# Substitutions in an antibody Fv against a DUF1797 protein

The target is the DUF1797 domain-containing protein from Eremococcus coleocola.

Target sequence: MSRSALSHIIKRLEIMQLSESDELRRFEVDDQEKCTVRWQAQTGLFILHDLDRDAYYYFDNLDLVAIEIYELLG

Starting antibody Fv, numbered sequentially along each chain: VH: QVQLVQSGAEVKKPGASVKVSCKASGYTFTDYDIGWFRQAPGQGLEWIGDIYPHRGVTNYNEIFKGKATMTADTSTNTAYMELSSLRSEDTAVYYCSRDPGPGTLDYWGQGTLVTVSS VL: DIQMTQRPDSLSASVGDRVTMSCKSSQSLRPPGIDQAMLTWYQQKPGQPPKLLIYWTSNRESGVPDRFSGSGSGTDFTFTISSLQPEDIATYYCQNSLQRPTTFGQGTKVEIK

Co-folded model of the target and the binder:
């Protein structure tokens, strides 16, 4: 596991939690969108959209969604 | 302010097609799914499908596969739904809606009445 | 597919009354590992599109009056209007927001006596 890659993902998720906006964030490999993540403050959940499977996953833990994003990015 | 403005009412004969438009404004169109629903007179709501405009990824209710076709034009912030081979039981109000996450349909278009009569 | 059943089909009450209706899903609406169920409530007035009231069982949408509330478990849900107002005449729908196809209950029509 690259410390830089996972650390980058974690930092982006932390910024999302501090935002007043529920903006969608896109995660890509070689300009191909692999997933999107949205922070929903009202429920305390990250909403991850796995674009290859076209499936939604929900996380109440930042570290868990970060690991999932890392795995989806390969 | 988020708005979804749909095209006007249509009257069609059986066997025809109709294309309903849904023009979005007040938000980043490519960040949200657009869902399509129908409501027959005096009935509840039925999900037709959804589209992710950024990628054009579509999901259809099995009962509408081959019947409905959804597209999105990101240059005009407009989603479209076309119904083919119309029958009288397709008479309904058709709605588009914005979905910031699965099934949380926070904004809806005003509805488009499609009447199919022989 | 997840079936959604609402009760009653209709009800009639006086202004100021507490109104309660139920929604039951054929399967749990809780995503894996999450202690919240993905059940959504909408209000639809005649001639209008649905309006989102409550999402994830009990979370009130912004701008929705606090007389509207929701509660429930993974399959059994309750929607309550604590003090019915004349403008609350509408049909109320519950929705499975967990998985496709997203499905709605048949609605509960609320009228004023």
């Amino acid at each position: 596991m690259s410390r830089s890659a996972l650390s980058h993902i974690i930092k982006r998720l932390e910024i999302m939690q501090l935002s007043e906006s529920d903006e969608l964030r896109r995660f890509e490999v070689d300009d191909q969108e692999k997933c999107t993540v949205r922070w929903q403050a009202q429920t305390g959940l990250f909403i991850l959209h796995d674009l290859d499977r076209d499936a939604y996953y929900y996380f109440d833990n930042l570290d868990l969604v970060a690991i999932e994003i890392y795995e989806l990015l390969g | 302010q988020v708005q979804l403005v749909q095209s006007g009412a249509e009257v069609k004969k059986p066997g025809a097609s109709v294309k309903v438009s849904c023009k979005a404004s007040g938000y980043t169109f490519t960040d949200y799914d657009i869902g399509w629903f129908r409501q027959a007179p005096g009935q509840g709501l039925e999900w037709i499908g959804d589209i992710y405009p950024h990628r054009g990824v579509t999901n259809y209710n099995e009962i509408f596969k081959g019947k409905a076709t959804m597209t999105a034009d990101t240059s005009t912030n407009t989603a479209y739904m076309e119904l083919s081979s119309l029958r009288s039981e397709d008479t309904a109000v058709y709605y588009c809606s914005r979905d910031p996450g699965p099934g949380t349909l926070d904004y809806w278009g005003q509805g488009t009445l499609v009447t199919v009569s022989s | 597919d997840i079936q959604m059943t609402q009760r009653p089909d209709s009800l009639s009450a006086s202004v100021g009354d507490r109104v309660t209706m139920s929604c039951k899903s054929s399967q749990s609406l809780r995503p894996p590992g999450i202690d919240q169920a993905m059940l959504t409530w909408y209000q639809q007035k005649p001639g209008q599109p649905p309006k989102l009231l409550i999402y994830w069982t009990s979370n009130r949408e912004s701008g929705v009056p606090d007389r509207f509330s929701g509660s429930g478990s993974g399959t059994d849900f309750t929607f309550t209007i604590s003090s019915l107002q004349p403008e609350d005449i509408a049909t109320y729908y519950c929705q499975n927001s967990l998985q496709r196809p997203t499905t709605f209950g048949q609605g509960t029509k609320v009228e004023i006596k």

None of these binders was made or assayed, so all structures and binding effects are predictions.

Round 1. Two substitutions come together, D to G at position H:31 and Y to T at position H:32 (H: and L: mark the binder's heavy and light chains; target residues have no prefix). H:D31 rests against L24, forms a salt bridge with R26 and makes a backbone hydrogen bond to R38, while H:Y32 lies against R38. The predicted loss is large, and the starting design remains the parent sequence. The variant cannot be placed reliably on the target. Removing both a complementary charge and an aromatic ring probably costs it an anchor, though the two effects cannot be separated.

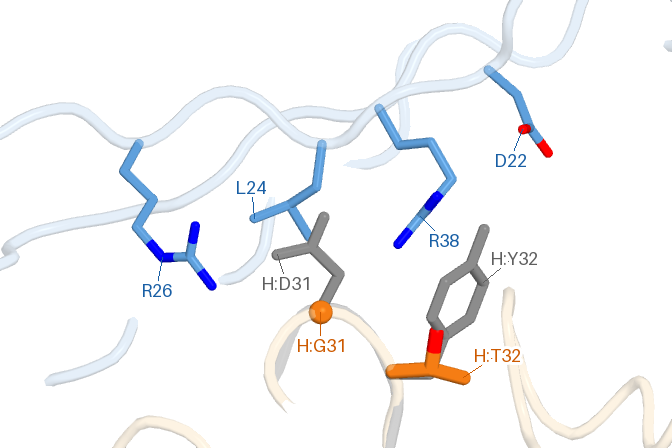
D to G at H:31 and Y to T at H:32, overlaid on the parent's pose, with old side chains gray, new ones orange and target D22, L24, R26 and R38 blue. These views use one predicted model apiece and draw its polar contacts as dashes; a bond that most other predictions lack is treated as absent in the text.

Round 2. The substitution is D to R at position H:33, where the aspartate hydrogen-bonds to Y56. The modelled interface improves, and this variant becomes the parent sequence. Arginine keeps that bond, lies against Y56 and adds a salt bridge with D54. Nearby contacts rearrange: H:R55 gains a salt bridge with D52, while H:T30 and H:H54 release R26. A positive charge likely suits this acidic patch better than a negative one.

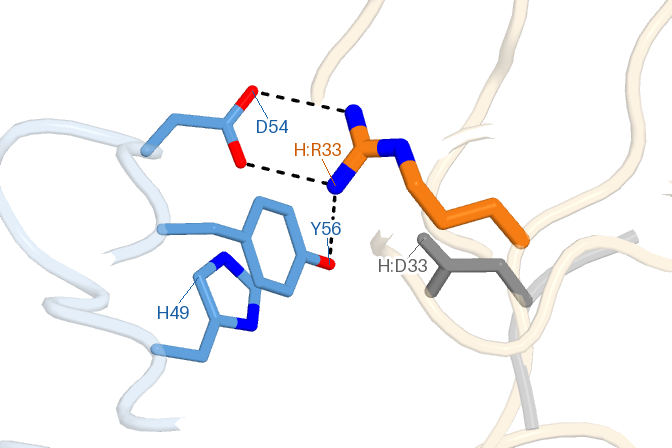
D to R at H:33, with target H49, D54 and Y56.

Round 3. Y to L at position L:55 replaces a framework tyrosine that touches and hydrogen-bonds to Q42. Predicted binding is essentially unchanged, so the parent sequence stays. Leucine only grazes Q40, Q42 and T43, while L:N59 picks up contact with T43. The tyrosine's hydrogen bond appears dispensable.

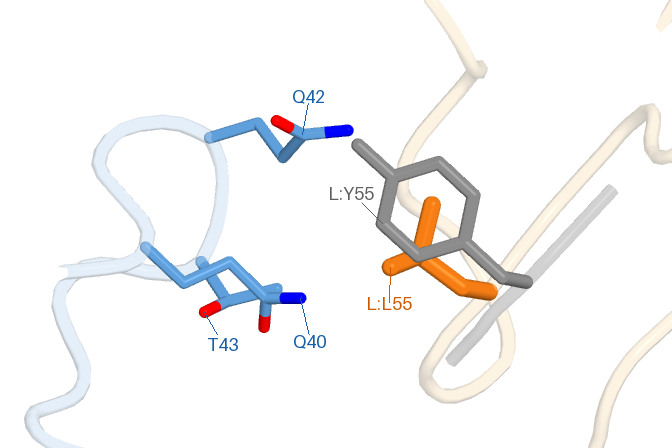
Y to L at L:55, with target Q40, Q42 and T43.

Round 4. I to R at position L:34 changes a side chain that sits against L45 and Y58. The result is a far poorer predicted binder and is set aside. No dependable binding arrangement emerges. A long, charged side chain is probably a poor replacement for a compact hydrophobic one on this largely nonpolar surface.

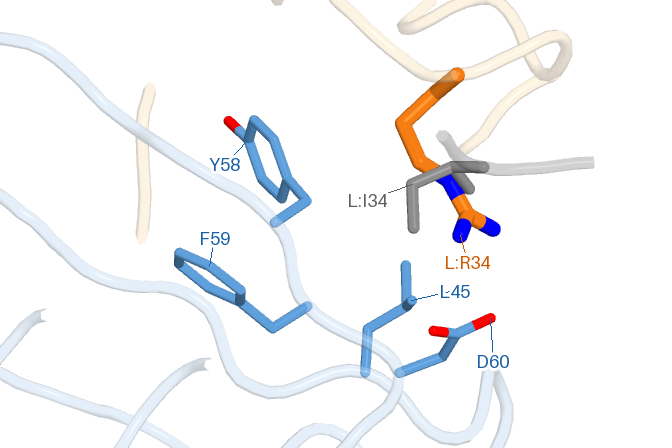
I to R at L:34, with target L45, Y58, F59 and D60.

Round 5. I to Y at position L:34 exchanges the same contact with L45 and Y58 for an aromatic ring. The modelled interaction gets much weaker, and isoleucine stays. Again the complex has no reliable geometry. Tyrosine offers plenty of nonpolar surface, so the site seems to depend on shape as well as hydrophobicity.

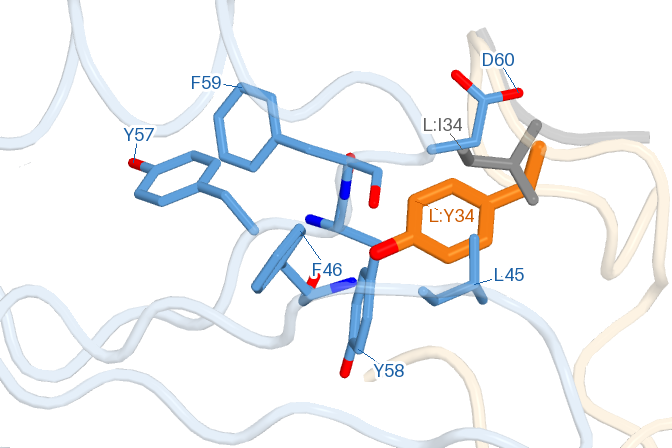
I to Y at L:34, overlaid on the parent's pose, with target residues including L45, Y58 and F59.

Round 6. Q to I at position L:36 replaces a glutamine that hydrogen-bonds to the backbone of T43. There is a predicted loss, and the substitution is dropped. Isoleucine touches T43 and L45, but its side chain cannot form hydrogen bonds. The added packing apparently does not compensate for leaving a polar backbone group without its partner.

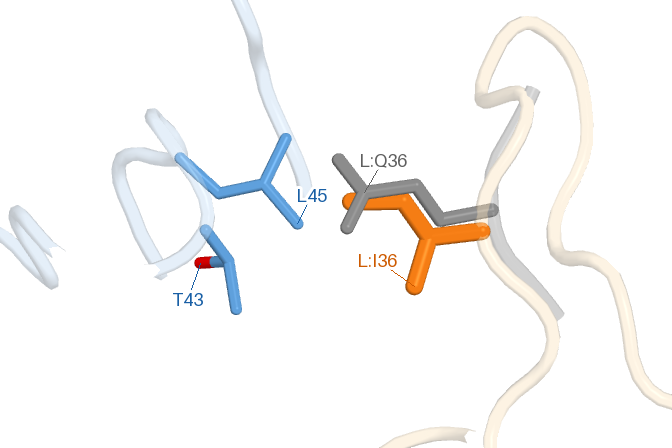
Q to I at L:36, with target T43 and L45.

Round 7. I to A at position L:34 shortens the side chain facing L45 and Y58. The modelled interface deteriorates sharply, leaving the parent sequence in place. The variant finds no convincing fit, perhaps because a methyl group cannot fill the space. With arginine, tyrosine and alanine all disfavored, the position appears to need isoleucine's combination of size, shape and hydrophobicity.

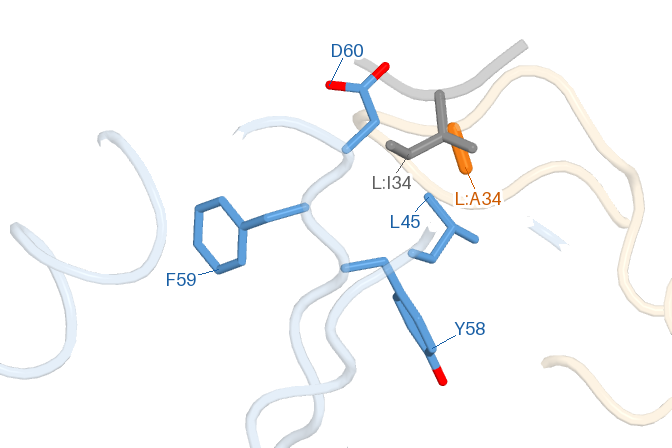
I to A at L:34, with target L45, Y58, F59 and D60.

Round 8. M to W at position L:38 alters another residue in contact with Y58. A large predicted loss follows, and methionine is retained. The new contacts are too uncertain to describe. Methionine can bend around a neighboring ring, whereas the rigid bulk of tryptophan may not fit.

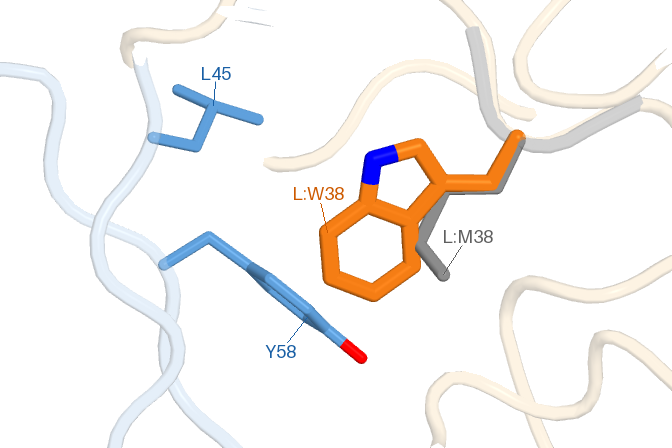
M to W at L:38, overlaid on the parent's pose, with target L45 and Y58.

Round 9. R to N at position H:33 replaces the arginine that pairs with D54 and both touches and hydrogen-bonds to Y56. This is a poorer predicted binder, so arginine stays. Asparagine scarcely reaches Y56, and L:R100 forms a salt bridge with D54 instead. Since aspartate and asparagine both trail arginine, its advantage probably lies in reach and positive charge, beyond simply removing an acid.

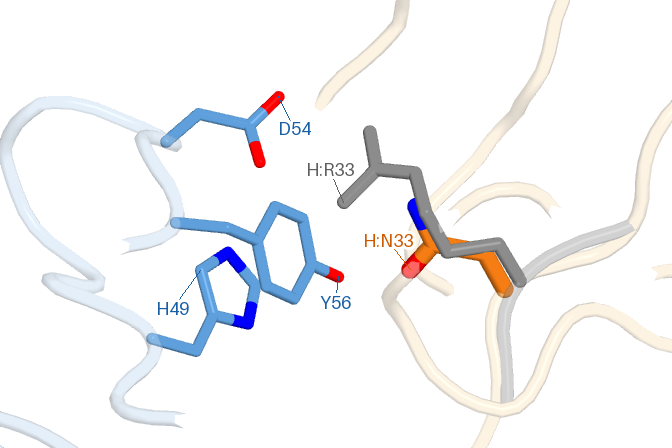
R to N at H:33, with target H49, D54 and Y56.

Round 10. The substitution is P to K at position L:31, where proline leans on Y58. The modelled interaction becomes far weaker, and the parent sequence is kept. No trustworthy placement is found. Proline likely provides both a small nonpolar surface and a restraint on the CDR-L1 loop, roles that a flexible, charged lysine would fill poorly.

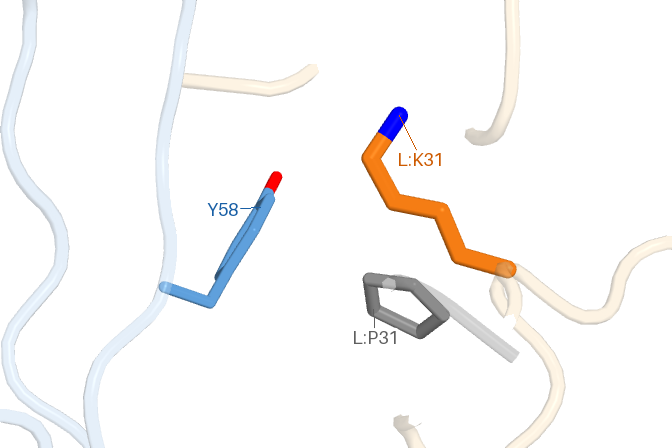
P to K at L:31, with target Y58.

Round 11. Y to R at position H:52 replaces a ring lying against H49 and L51. The predicted loss is severe, and tyrosine remains. The variant's position on the target is unresolved. Although acidic residues are nearby, the immediate partners here are histidine and leucine, which plausibly favor aromatic packing over another positive charge.

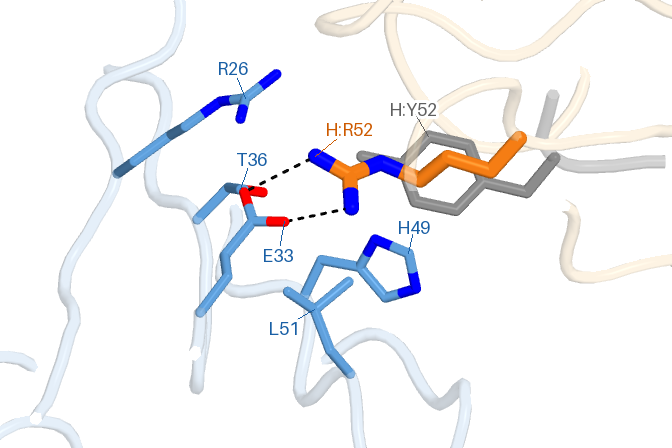
Y to R at H:52, with target R26, E33, T36, H49 and L51.

Round 12. P to L at position H:100 changes a CDR-H3 proline that only brushes R38. The modelled interface deteriorates, and the variant is discarded. Leucine makes a backbone hydrogen bond to R38, while the bonds from H:R33 to Y56 and from L:W56 to Q40 disappear. These scattered changes suggest that proline matters mainly by shaping the loop.

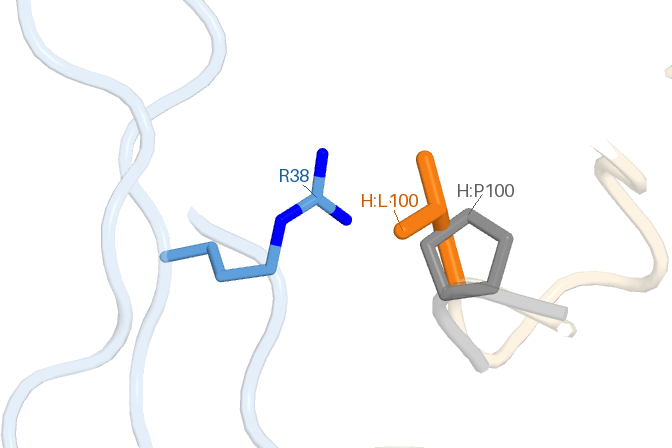
P to L at H:100, with target R38.

Round 13. P to S at position H:102 replaces a proline resting on Y58. This brings a predicted gain, and serine enters the parent sequence. Serine itself only skims Q40, I47 and Y58, but H:G101 gains a backbone hydrogen bond to Y58 and H:P100 settles against R38. Added flexibility probably lets the loop sit better on the target's strands. The hydrogen bonds lost in round 12 vanish here too, so their loss alone is unlikely to explain that result.

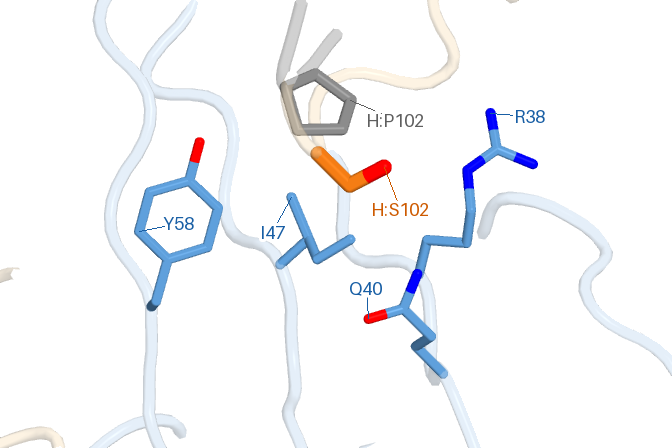
P to S at H:102, with target R38, Q40, I47 and Y58.

Round 14. N to Y at position L:59 enlarges a residue in marginal contact with Q42 and T43. The modelled interaction holds about level, and asparagine is kept. Tyrosine lies against both residues, but L:I34 loses L45 and L:Q36 loses its bond to the T43 backbone. The gains and losses may simply cancel.

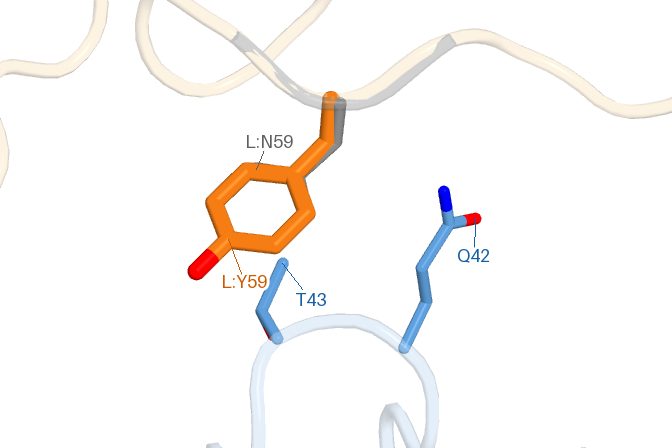
N to Y at L:59, with target Q42 and T43.

Round 15. R to K at position H:55 replaces an arginine that hydrogen-bonds to the E33 backbone, touches L51 and forms a salt bridge with D52. There is no clear predicted gain or loss, and the parent sequence stands. Lysine makes no persistent contact with the target, so the contacts do not explain the result. A positive charge near this acidic patch may be enough.

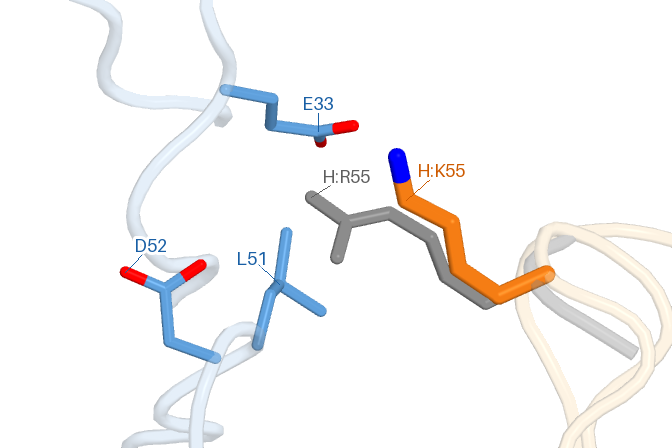
R to K at H:55, with target E33, L51 and D52.

Round 16. G to L at position L:33 is paired with R to I at position L:60. The glycine just grazes D60, and the arginine has no lasting target contact. The variant is a better predicted binder, and both substitutions join the parent sequence. L:L33 now lies against F59, while L:I60 still has no steady partner. Elsewhere, H:R33 regains its bond to Y56 and H:R55 loses its bond to E33. The new hydrophobic contact is a plausible contributor, but neither substitution is tested alone.

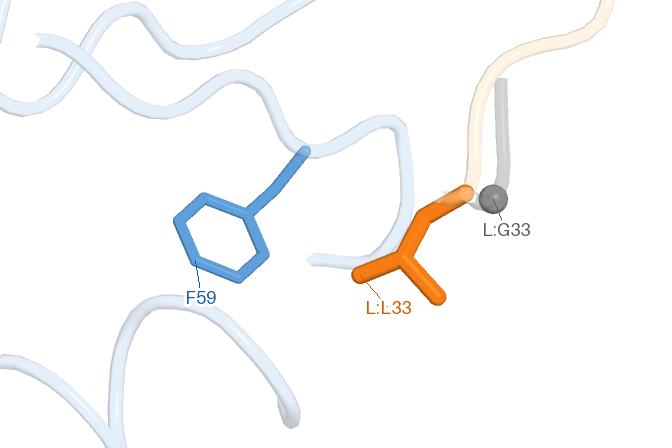
G to L at L:33, with target F59.

Round 17. G to P at position H:101 accompanies N to Y at position L:59. The glycine makes a backbone hydrogen bond to Y58, and the asparagine touches T43. The modelled interaction gets weaker, and neither is adopted. Proline keeps the bond and adds contact with R38, I47 and Y56, while tyrosine meets Q42 and T43. However, H:P100 leaves R38, and the light-chain losses of round 14 recur. Tyrosine was neutral in that earlier parent sequence, so loop stiffening by proline is a reasonable but unproven explanation.

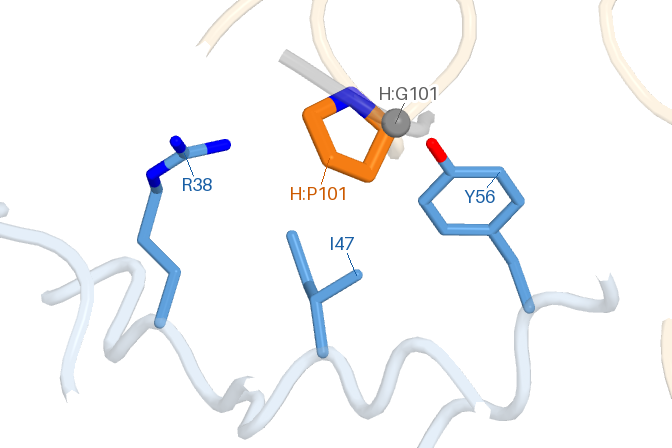
G to P at H:101, with target R38, I47 and Y56.

Round 18. P to S at position H:100 and G to P at position H:101 shift the proline along by one residue. Beforehand, H:P100 touches R38 and the H:G101 backbone bonds to Y58. The modelled interface deteriorates greatly, and the parent sequence is retained. H:P101 makes the same contacts as in round 17, while serine hardly reaches Y56. H:D31 loses its bond to R38, and H:D50 comes close to the like-charged D54. A reshaped loop may be displacing the heavy chain, though the effect cannot be assigned to either substitution.

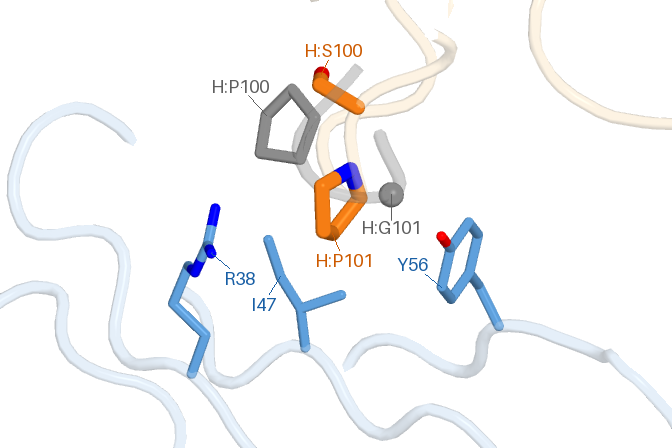
P to S at H:100 and G to P at H:101, with target R38, I47 and Y56.

The best design overall is the one from round 16, carrying D to R at position H:33, P to S at position H:102, G to L at position L:33 and R to I at position L:60. It is a far better predicted binder than the starting design, with moderate confidence in its modelled interface.

Final sequence: VH: QVQLVQSGAEVKKPGASVKVSCKASGYTFTDYRIGWFRQAPGQGLEWIGDIYPHRGVTNYNEIFKGKATMTADTSTNTAYMELSSLRSEDTAVYYCSRDPGSGTLDYWGQGTLVTVSS VL: DIQMTQRPDSLSASVGDRVTMSCKSSQSLRPPLIDQAMLTWYQQKPGQPPKLLIYWTSNIESGVPDRFSGSGSGTDFTFTISSLQPEDIATYYCQNSLQRPTTFGQGTKVEIK

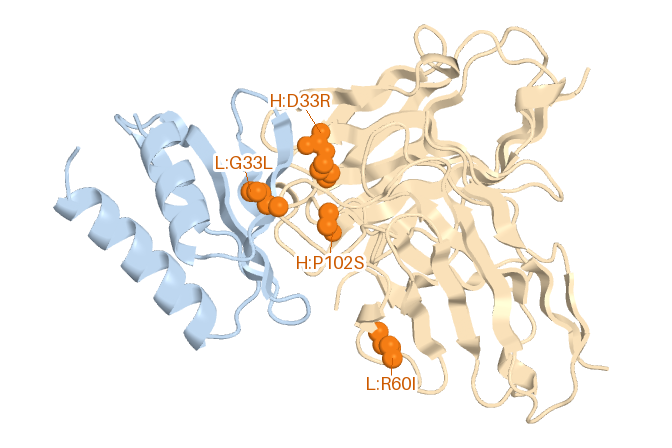
The whole final complex, with the target pale blue, the binder pale orange and side chains that differ from the start as orange spheres.

Against this target, the predictions favor closely fitted nonpolar side chains around L45, Y58 and F59. L:P31, L:I34 and L:M38 supply them alongside L:W56, and every replacement tried at those first three positions brings a large predicted loss. Leucine at L:33 extends this surface, although its predicted benefit is seen only together with L:I60. Beside the patch, L:36 is better served by a hydrogen-bonding glutamine than by isoleucine.

On the heavy chain, the predictions favor complementary charges: a long, positive side chain at H:33 for D54, and the acidic and aromatic pair H:D31 and H:Y32 for R26 and R38. They also favor tyrosine at H:52 against H49 and L51, and proline, glycine and serine at H:100 to H:102, which bring the loop backbone to Y58. Lysine at H:55, leucine at L:55 and tyrosine at L:59 are each tolerated alone without predicted gain. The changes to avoid are charge, excess bulk or cavities beside Y58, arginine at H:52, and removal of the proline at H:100. Proline at H:101 also warrants caution, since both variants carrying it are poorer predicted binders despite its added contacts.